# Nanobody substitutions against a VapC family toxin

A histidine on one of the target's helices lies under two loops of the starting nanobody, with nonpolar side chains and arginines along the same helical face. The target is a type II toxin-antitoxin system VapC family toxin from Thermomonosporaceae. All structures and binding outcomes here are computed predictions, and none comes from an assay.

Target sequence: MAKQGILLARTLVLDCEGLSKAALNDRIMQLHLMHAARRSTNVVVSAVTLTELLRGGPRDAAIHRVVKRMNVKDLTPELARHAGELLGTQGFTAEASIDAMVAATALAEPRPVVILTSDPKDLRALTEGAPGVSVTSI

Starting nanobody (VHH): QVQLVETGGGLVQPGGSLRLSCTASGFTFDDYIATWYRQAPGKQRELVAVILPDDGGTNYTDSVRGRFTISRDNTKNMVYLQMNSLKPEDTAVYYCNVLGLDSWGQGTQVTVSS

Predicted complex (target, then binder):
């Protein structure tokens, strides 16, 4: 059982900012990925996050490079329904749909799960009350 | 309840030294990546130093490499940042953190005045 308020992750979920930082070789993100590799932590990205970053041009190469070492999860109809339920339960509008899809993806992964984001407020609200799920600011 | 408390900050002249300490309650540092961050007024919080568990090593941002040393003492449940050859650019609030913790302590102010 994970300790309250602090987790040793089995799954590490990156949102758009996390994936972008990985592609830019950000030093903080490199440390998270190195630790994940040493501990065989599963690094997960929702397919929806790819739509936020990939544009079909030469800059995509860095994103493709880092994604090869990650587990990209499809947004299934089941996950989309769960994301919608999270929005409704927490009082969000469709403007938080991307965050809700990331949250639903994280909630479906083997726990403990750590979500890495530069803007944790909404993701914390969307995952509130879920045992073994933590949101860490990067 | 999990908490991190930073101490050891202060006012120092350029070229001086300080040692920051980070104490944890509610967990032990043994299995966690520990980090020091800093935030200068009007700037984003930035990584300063990292120490991996299990003798996995340390890493530093380029601006402090060779001047700062992160260390841990698992028997005292403490993480440290030894800061030597301080420059005015090092002026900031310093925070420690660990992977898997989604909150921050109050930090400790370091001021290097010329």
């Amino acid at each position: 059982m994970a300790k309250q308020g602090i987790l040793l992750a089995r799954t590490l979920v990156l949102d758009c900012e996390g994936l972008s930082k990985a592609a830019l070789n950000d030093r903080i993100m490199q440390l998270h990925l190195m630790h994940a590799a040493r501990r065989s932590t599963n690094v997960v990205v929702s397919a929806v996050t790819l739509t936020e970053l990939l544009r079909g041009g030469p800059r995509d190469a860095a994103i493709h490079r880092v994604v090869k070492r990650m587990n990209v999860k499809d947004l299934t109809p089941e996950l989309a329904r769960h994301a919608g339920e999270l929005l409704g339960t927490q009082g969000f509008t469709a403007e938080a749909s991307i965050d809700a899809m990331v949250a639903a993806t994280a909630l479906a992964e083997p726990r403990p799960v750590v979500i890495l984001t530069s803007d944790p407020k909404d993701l914390r609200a969307l995952t509130e009350g879920a045992p073994g799920v933590s949101v860490t600011s990067i | 309840q999990v908490q991190l408390v930073e101490t050891g900050g202060g006012l120092v002249q350029p070229g001086g030294s300080l040692r920051l300490s980070c104490t944890a309650s509610g967990f032990t540092f043994d299995d966690y990546i520990a980090t020091w961050y800093r935030q200068a007024p009007g700037k984003q919080r930035e990584l300063v130093a990292v120490i991996l568990p299990d003798d996995g090593g340390t890493n530093y941002t380029d601006s402090v490499r060779g001047r700062f040393t992160i260390s841990r003492d698992n028997t005292k449940n403490m993480v440290y940042l030894q800061m030597n050859s301080l420059k005015p650019e090092d002026t900031a609030v310093y925070y420690c953190n660990v992977l898997g913790l989604d909150s921050w302590g109050q930090g400790t102010q370091v001021t290097v005045s010329s």

Numbering is sequential along each chain and follows no antibody scheme. At the start, the binder's CDR1 rests on target I6, L8 and H35, and CDR2 on target L31 and H35. CDR3 reaches target I6, L7, H32, V114 and R124, while the framework meets target R27 and I28. Each design makes one substitution in the incumbent, the best binder so far, and is compared with it.

## 1. F27→W

The F27→W variant's engagement with the target likely fades. In CDR1, F27 lies against I6, on a loop near the target's N-terminus. With tryptophan the complex cannot be modelled reliably, so the new contacts are unknown. The larger ring may be hard to accommodate beside this loop. The starting binder remains the incumbent.

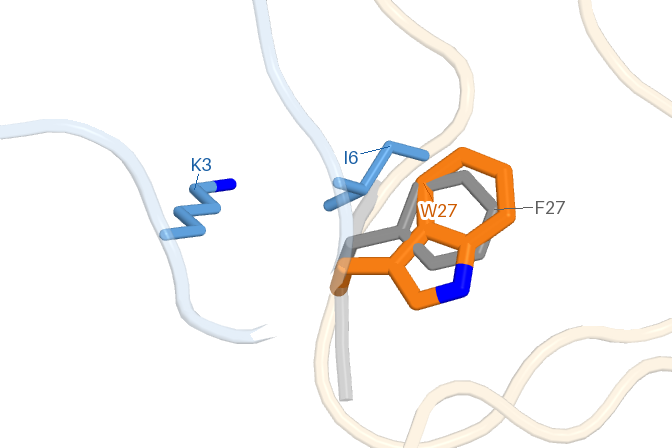
F27→W laid onto the earlier pose near target K3 and I6, with the old side chain gray, the new one orange and target residues blue. Here and below, any dashes link polar atoms that lie close in one sampled model; the description keeps to bonds found in a majority of the models.

## 2. G57→K

Predicted engagement of the target by the G57→K variant intensifies greatly. The CDR2 glycine has no consistent contact, whereas lysine leans on target M34, and binder D55 gains a salt bridge to target R38. Binder F27 and V98 leave target I6, and binder D102 loses its salt bridge to target R124. Replacing a flexible glycine may settle CDR2 against the helix. This design becomes the incumbent.

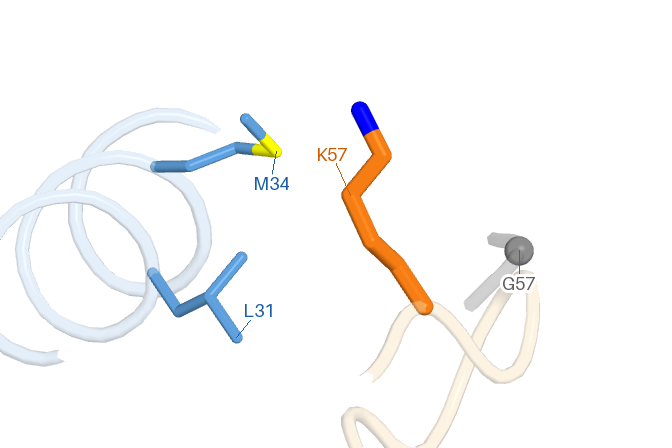
G57→K with target L31 and M34.

## 3. G100→Y

If G100→Y is engineered into this binder, the target is expected to find it a much looser partner. The CDR3 glycine's backbone hydrogen-bonds to target S134. Tyrosine instead touches target A9, L12, H32, H35 and V114 and hydrogen-bonds to H32. The binder shifts, forming some contacts elsewhere but losing others, including the hydrogen bond from its Y37 to the backbone of target S137. The ring seems to fit only by displacing the binder, and G100 stays.

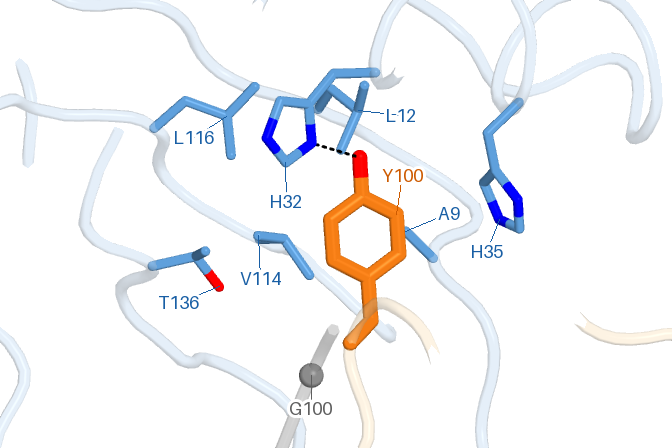
G100→Y with target A9, L12, H32, H35, V114, L116 and T136.

## 4. L101→K

The L101→K variant probably binds much less strongly. L101 in CDR3 makes a nonpolar contact with target I6, and the lysine variant yields no dependable binding arrangement. A charged tip is plausibly a poor replacement for leucine beside an isoleucine, which offers it no polar partner. The incumbent keeps L101.

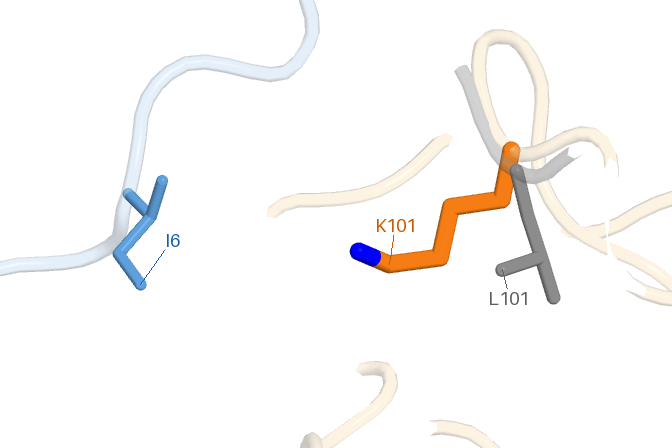
L101→K with target I6.

## 5. D102→V

The D102→V variant's engagement with the target likely fades sharply. D102 in CDR3 sits against S134 on a target strand, and with valine the binder's placement becomes uncertain. The incumbent already lacks the salt bridge to target R124, so losing that cannot be the cause. Aspartate's polarity or its effect on the loop's shape may matter, and it is retained.

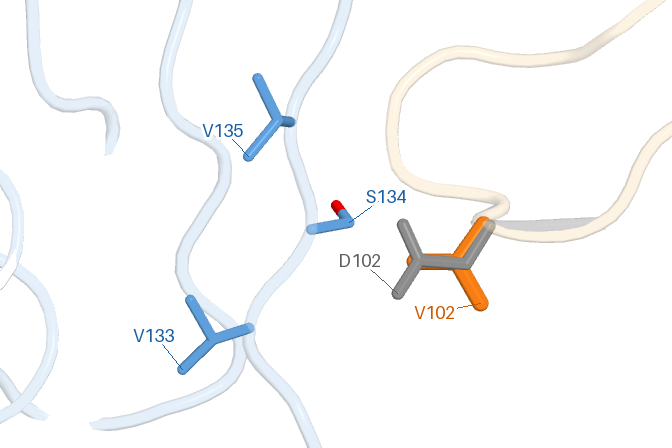
D102→V laid onto the earlier pose near target V133, S134 and V135.

## 6. K57→S

Predicted engagement by the K57→S variant persists essentially unchanged. Lysine rests on target M34, while serine only grazes L31 and M34. Binder F27 and V98 return to target I6, and the backbone of binder G100 trades target S134 for L7. Since serine does about as well, the earlier gain probably owes more to replacing glycine than to lysine's charge or reach. K57 stays in the incumbent.

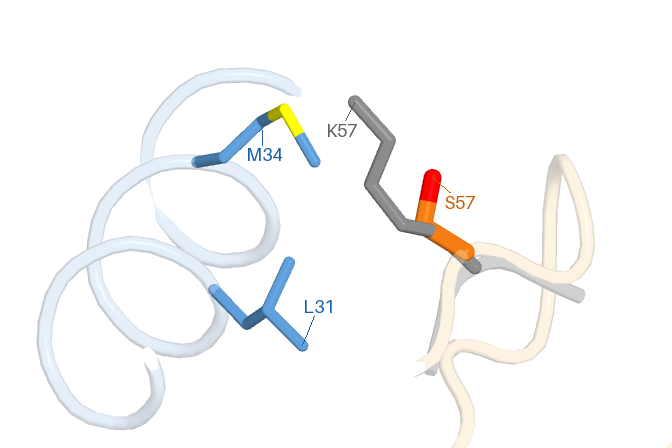
K57→S with target L31 and M34.

## 7. G100→L

With G100→L, the target is predicted to find this binder a far looser partner. Glycine offers a backbone hydrogen bond to target S134, while the leucine variant has no trustworthy bound model. Together with the tyrosine result, this suggests that CDR3 runs too close to the target here to take a bulky side chain. Glycine is kept.

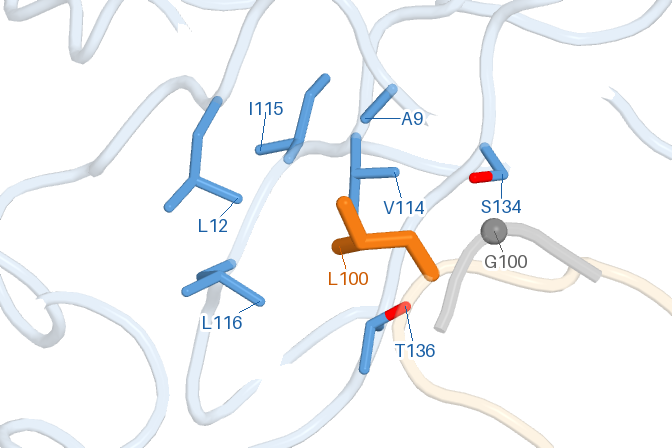
G100→L laid onto the earlier pose near target A9, L12, V114, L116 and S134.

## 8. D55→E

The D55→E variant probably binds far less strongly. Both acids form a salt bridge from CDR2 to target R38, so the contacts do not explain the drop. Glutamate's extra methylene might disturb the turn, but that is conjecture. Preserving a charge pair does not guarantee an equivalent design, and D55 remains.

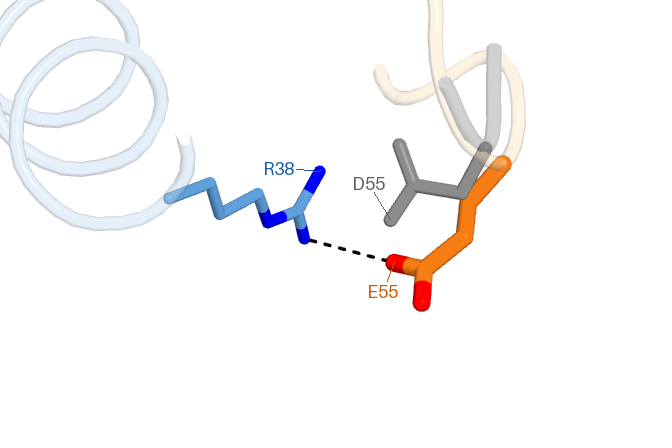
D55→E with target R38.

## 9. L99→Y

The L99→Y variant's engagement with the target likely falls steeply. L99 in CDR3 nestles against V114 and T136 on the target's strands. Tyrosine leaves the binder without a reliable position. A long, rigid ring with a hydroxyl may not fit a spot that suits a compact aliphatic group. The incumbent is unchanged.

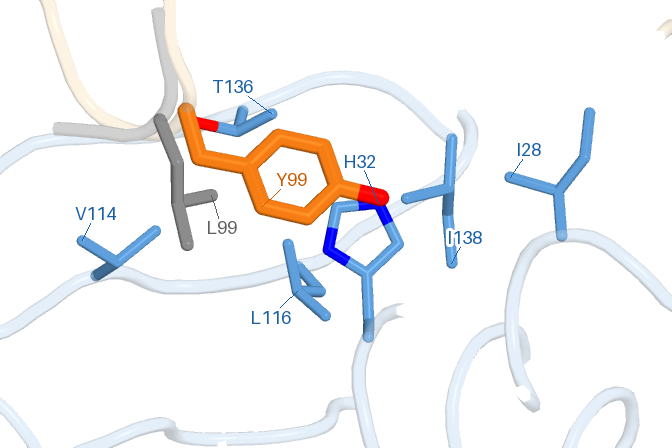
L99→Y laid onto the earlier pose near target I28, H32, V114, L116, T136 and I138.

## 10. D102→H

Modelled engagement by the D102→H variant wanes greatly. Aspartate's contact with target S134 gives way to a faint touch between histidine and target G5, and binder V2 picks up target I6. Histidine and valine both remove the negative charge and change the side chain's shape, so either property could be responsible. D102 stays.

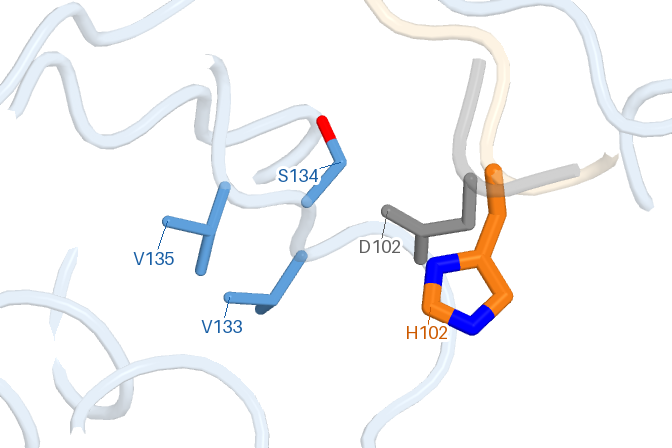
D102→H with target V133, S134 and V135.

## 11. L99→R

If L99→R is introduced, the target is expected to find the binder a much looser partner. Leucine covers target V114 and T136, whereas arginine produces no credible complex. Like tyrosine, it is longer and more polar than leucine, and burying its charge against valine would probably be costly. The substitution is dropped.

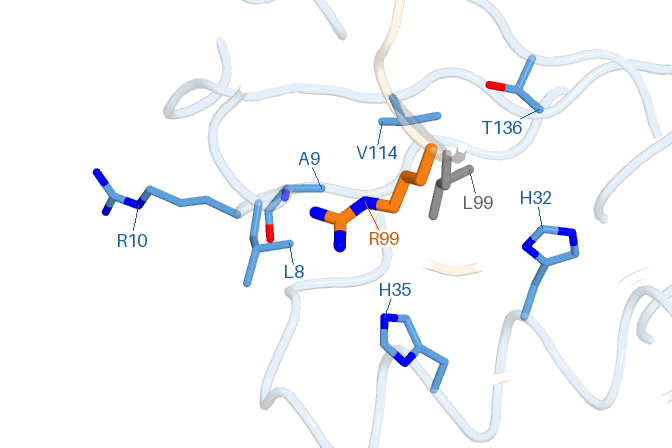
L99→R laid onto the earlier pose near target H32, H35, V114 and T136.

## 12. G100→R

The G100→R variant probably binds much more weakly. Where glycine's backbone bonds to target S134, arginine gives no arrangement that can be trusted. Aromatic, aliphatic and charged replacements have all fared badly, which points to limited space or a backbone shape that favors glycine. G100 is retained.

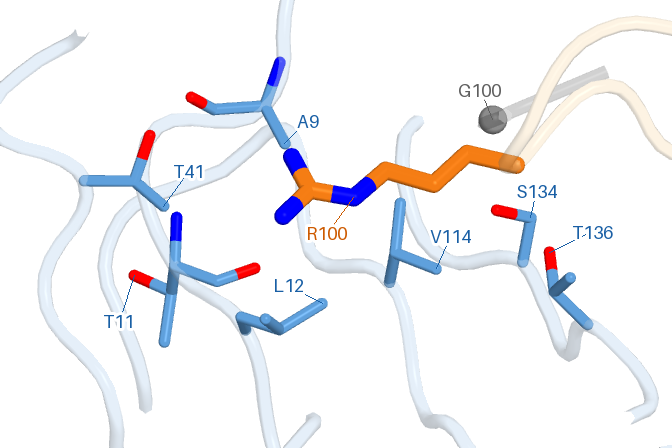
G100→R laid onto the earlier pose near target A9, L12, V114, S134 and T136.

## 13. D54→E

The D54→E variant's engagement with the target likely remains steady. D54 in CDR2 only brushes target H35, R38 and R39. The longer glutamate forms a salt bridge with R38, and binder F27 regains target I6. An exposed ion pair may add little, especially when binder D55 already pairs with that arginine in the incumbent. D54 stays.

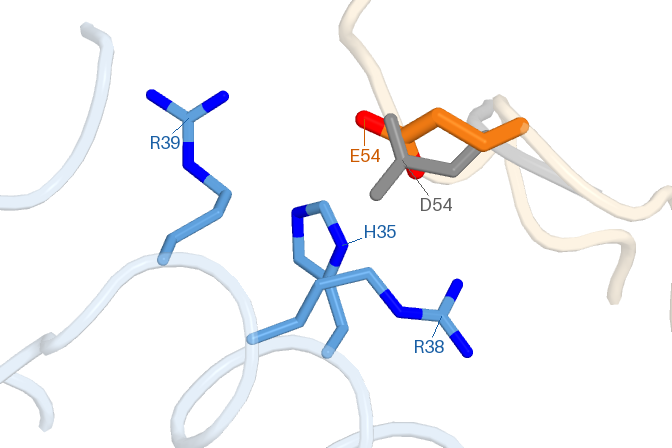
D54→E with target H35, R38 and R39.

## 14. T58→S

Predicted engagement by the T58→S variant intensifies greatly. Threonine and serine at this CDR2 position both make only marginal contact with target L31, while the binder's framework residue L47 gains target I138. The local contacts do not account for so large a change, though removing threonine's methyl group may let the binder seat differently. This design becomes the incumbent, carrying K57 and S58.

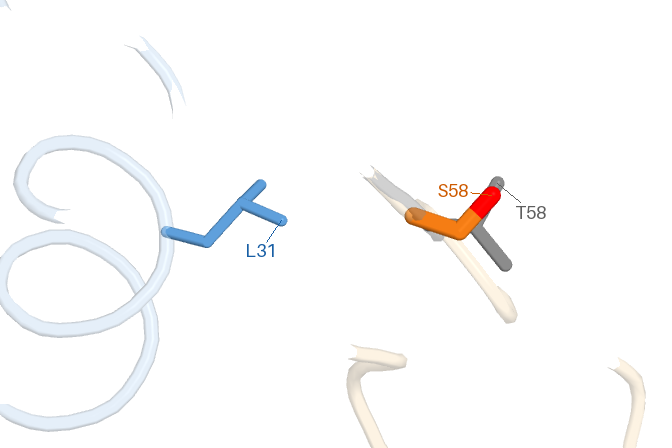
T58→S with target L31.

## 15. N59→T

With N59→T, the target is expected to find the binder an essentially unchanged partner. N59 in CDR2 lies against target R27, and threonine extends that contact to I28 and L31. Binder V50 and K57 also gain target L31, but binder G100 loses its hydrogen bond to target S134. The gains and the loss may offset each other, and the substitution is not carried forward.

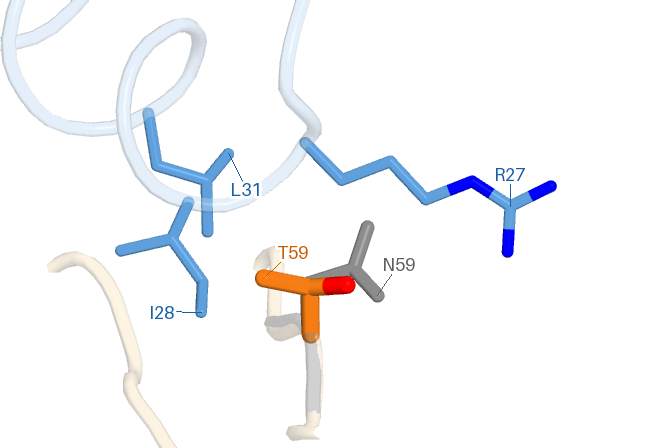
N59→T with target R27, I28 and L31.

## 16. L52→H

The L52→H variant probably binds far less strongly. L52 in CDR2 lies across L31 and M34, a nonpolar patch on the target helix. With histidine, no bound arrangement is predicted with assurance. A flat, polar imidazole is likely a poor match for these greasy side chains. The incumbent keeps leucine.

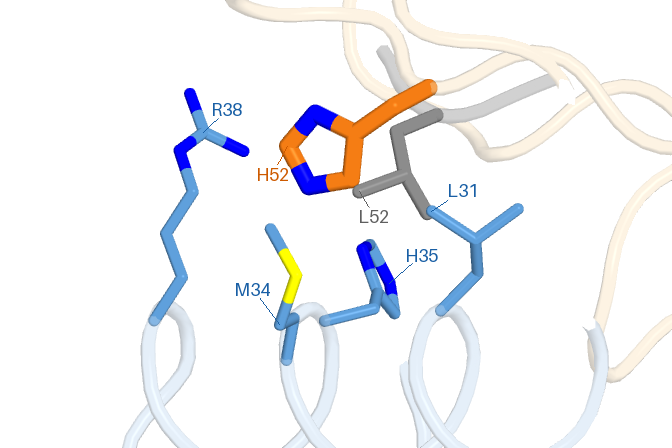
L52→H with target L31, M34, H35 and R38.

## 17. N59→G

The N59→G variant's engagement with the target likely intensifies. Asparagine rests on target R27, while glycine only skims R27, I28 and L31. Backbone hydrogen bonds appear between binder S58 and target R27, and between binder D31 and target H35. Binder V50 gains target L31, and binder R65 no longer sits close to the like-charged target R27. Removing the side chain may permit a fit that neither asparagine nor threonine allows. This design becomes the incumbent.

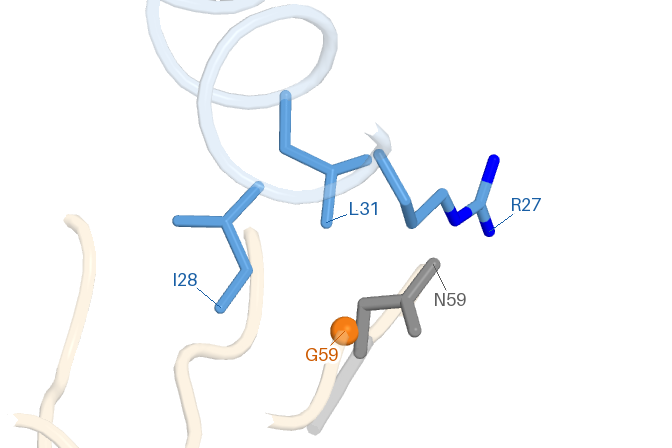
N59→G with target R27, I28 and L31.

## 18. L99→I

Predicted engagement by the L99→I variant holds about level. Both isomers contact target H32, V114 and T136, although binder V50 loses target L31. Set beside tyrosine and arginine, this suggests that the position needs a nonpolar side chain of about leucine's size but tolerates different branching. L99 is retained.

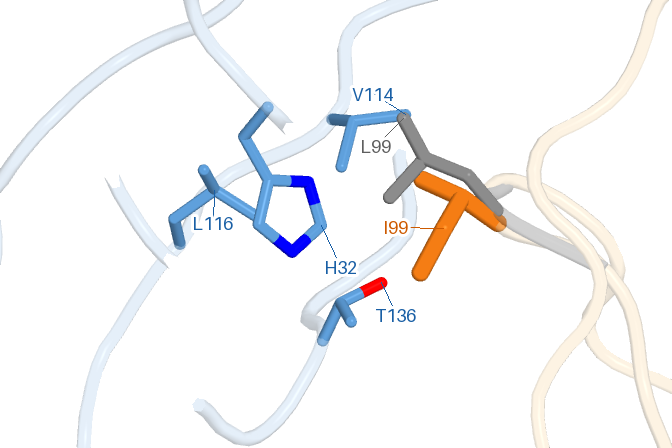
L99→I with target H32, V114, L116 and T136.

## The resulting binder

The best binder overall is design 17, which combines G57→K, T58→S and N59→G, all in CDR2. Its interface is modelled with confidence, and it is predicted to bind far better than the starting nanobody.

Final sequence: QVQLVETGGGLVQPGGSLRLSCTASGFTFDDYIATWYRQAPGKQRELVAVILPDDGKSGYTDSVRGRFTISRDNTKNMVYLQMNSLKPEDTAVYYCNVLGLDSWGQGTQVTVSS

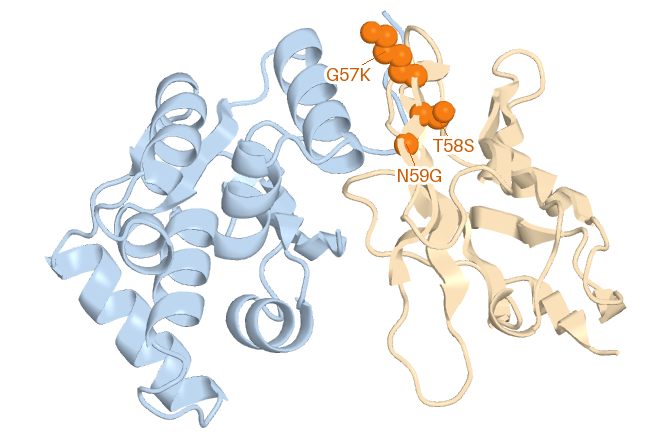
The whole final complex, with the target pale blue, the binder pale orange and side chains that differ from the start as orange spheres.

## What this target wants from a binder

The predictions favor compact nonpolar side chains at the core of the interface: leucine at binder position 52 over target L31 and M34, and leucine or isoleucine at 99 against target H32, V114 and T136. Near target I6, they favor phenylalanine over tryptophan at binder position 27 and leucine over lysine at 101. Binder Y32, I33, Y37, L47, V50 and P53 also contribute contacts, but their alternatives are untested.

Acidic binder residues suit the target's R38 and R39. Position 54 accepts aspartate or glutamate, while 55 favors aspartate. Aspartate is also preferred at binder position 102, beside target S134.

Along the target helix from R27 to M34, the predictions favor lysine or serine over glycine at binder position 57, serine at 58 and glycine at 59. These positions seem to act through the fit of the loop, and the final K57 even lies near the like-charged target R38.

The predictions argue against bulky replacements for binder G100, long or polar groups in place of the interface leucines, and choosing a substitution simply because it adds contacts.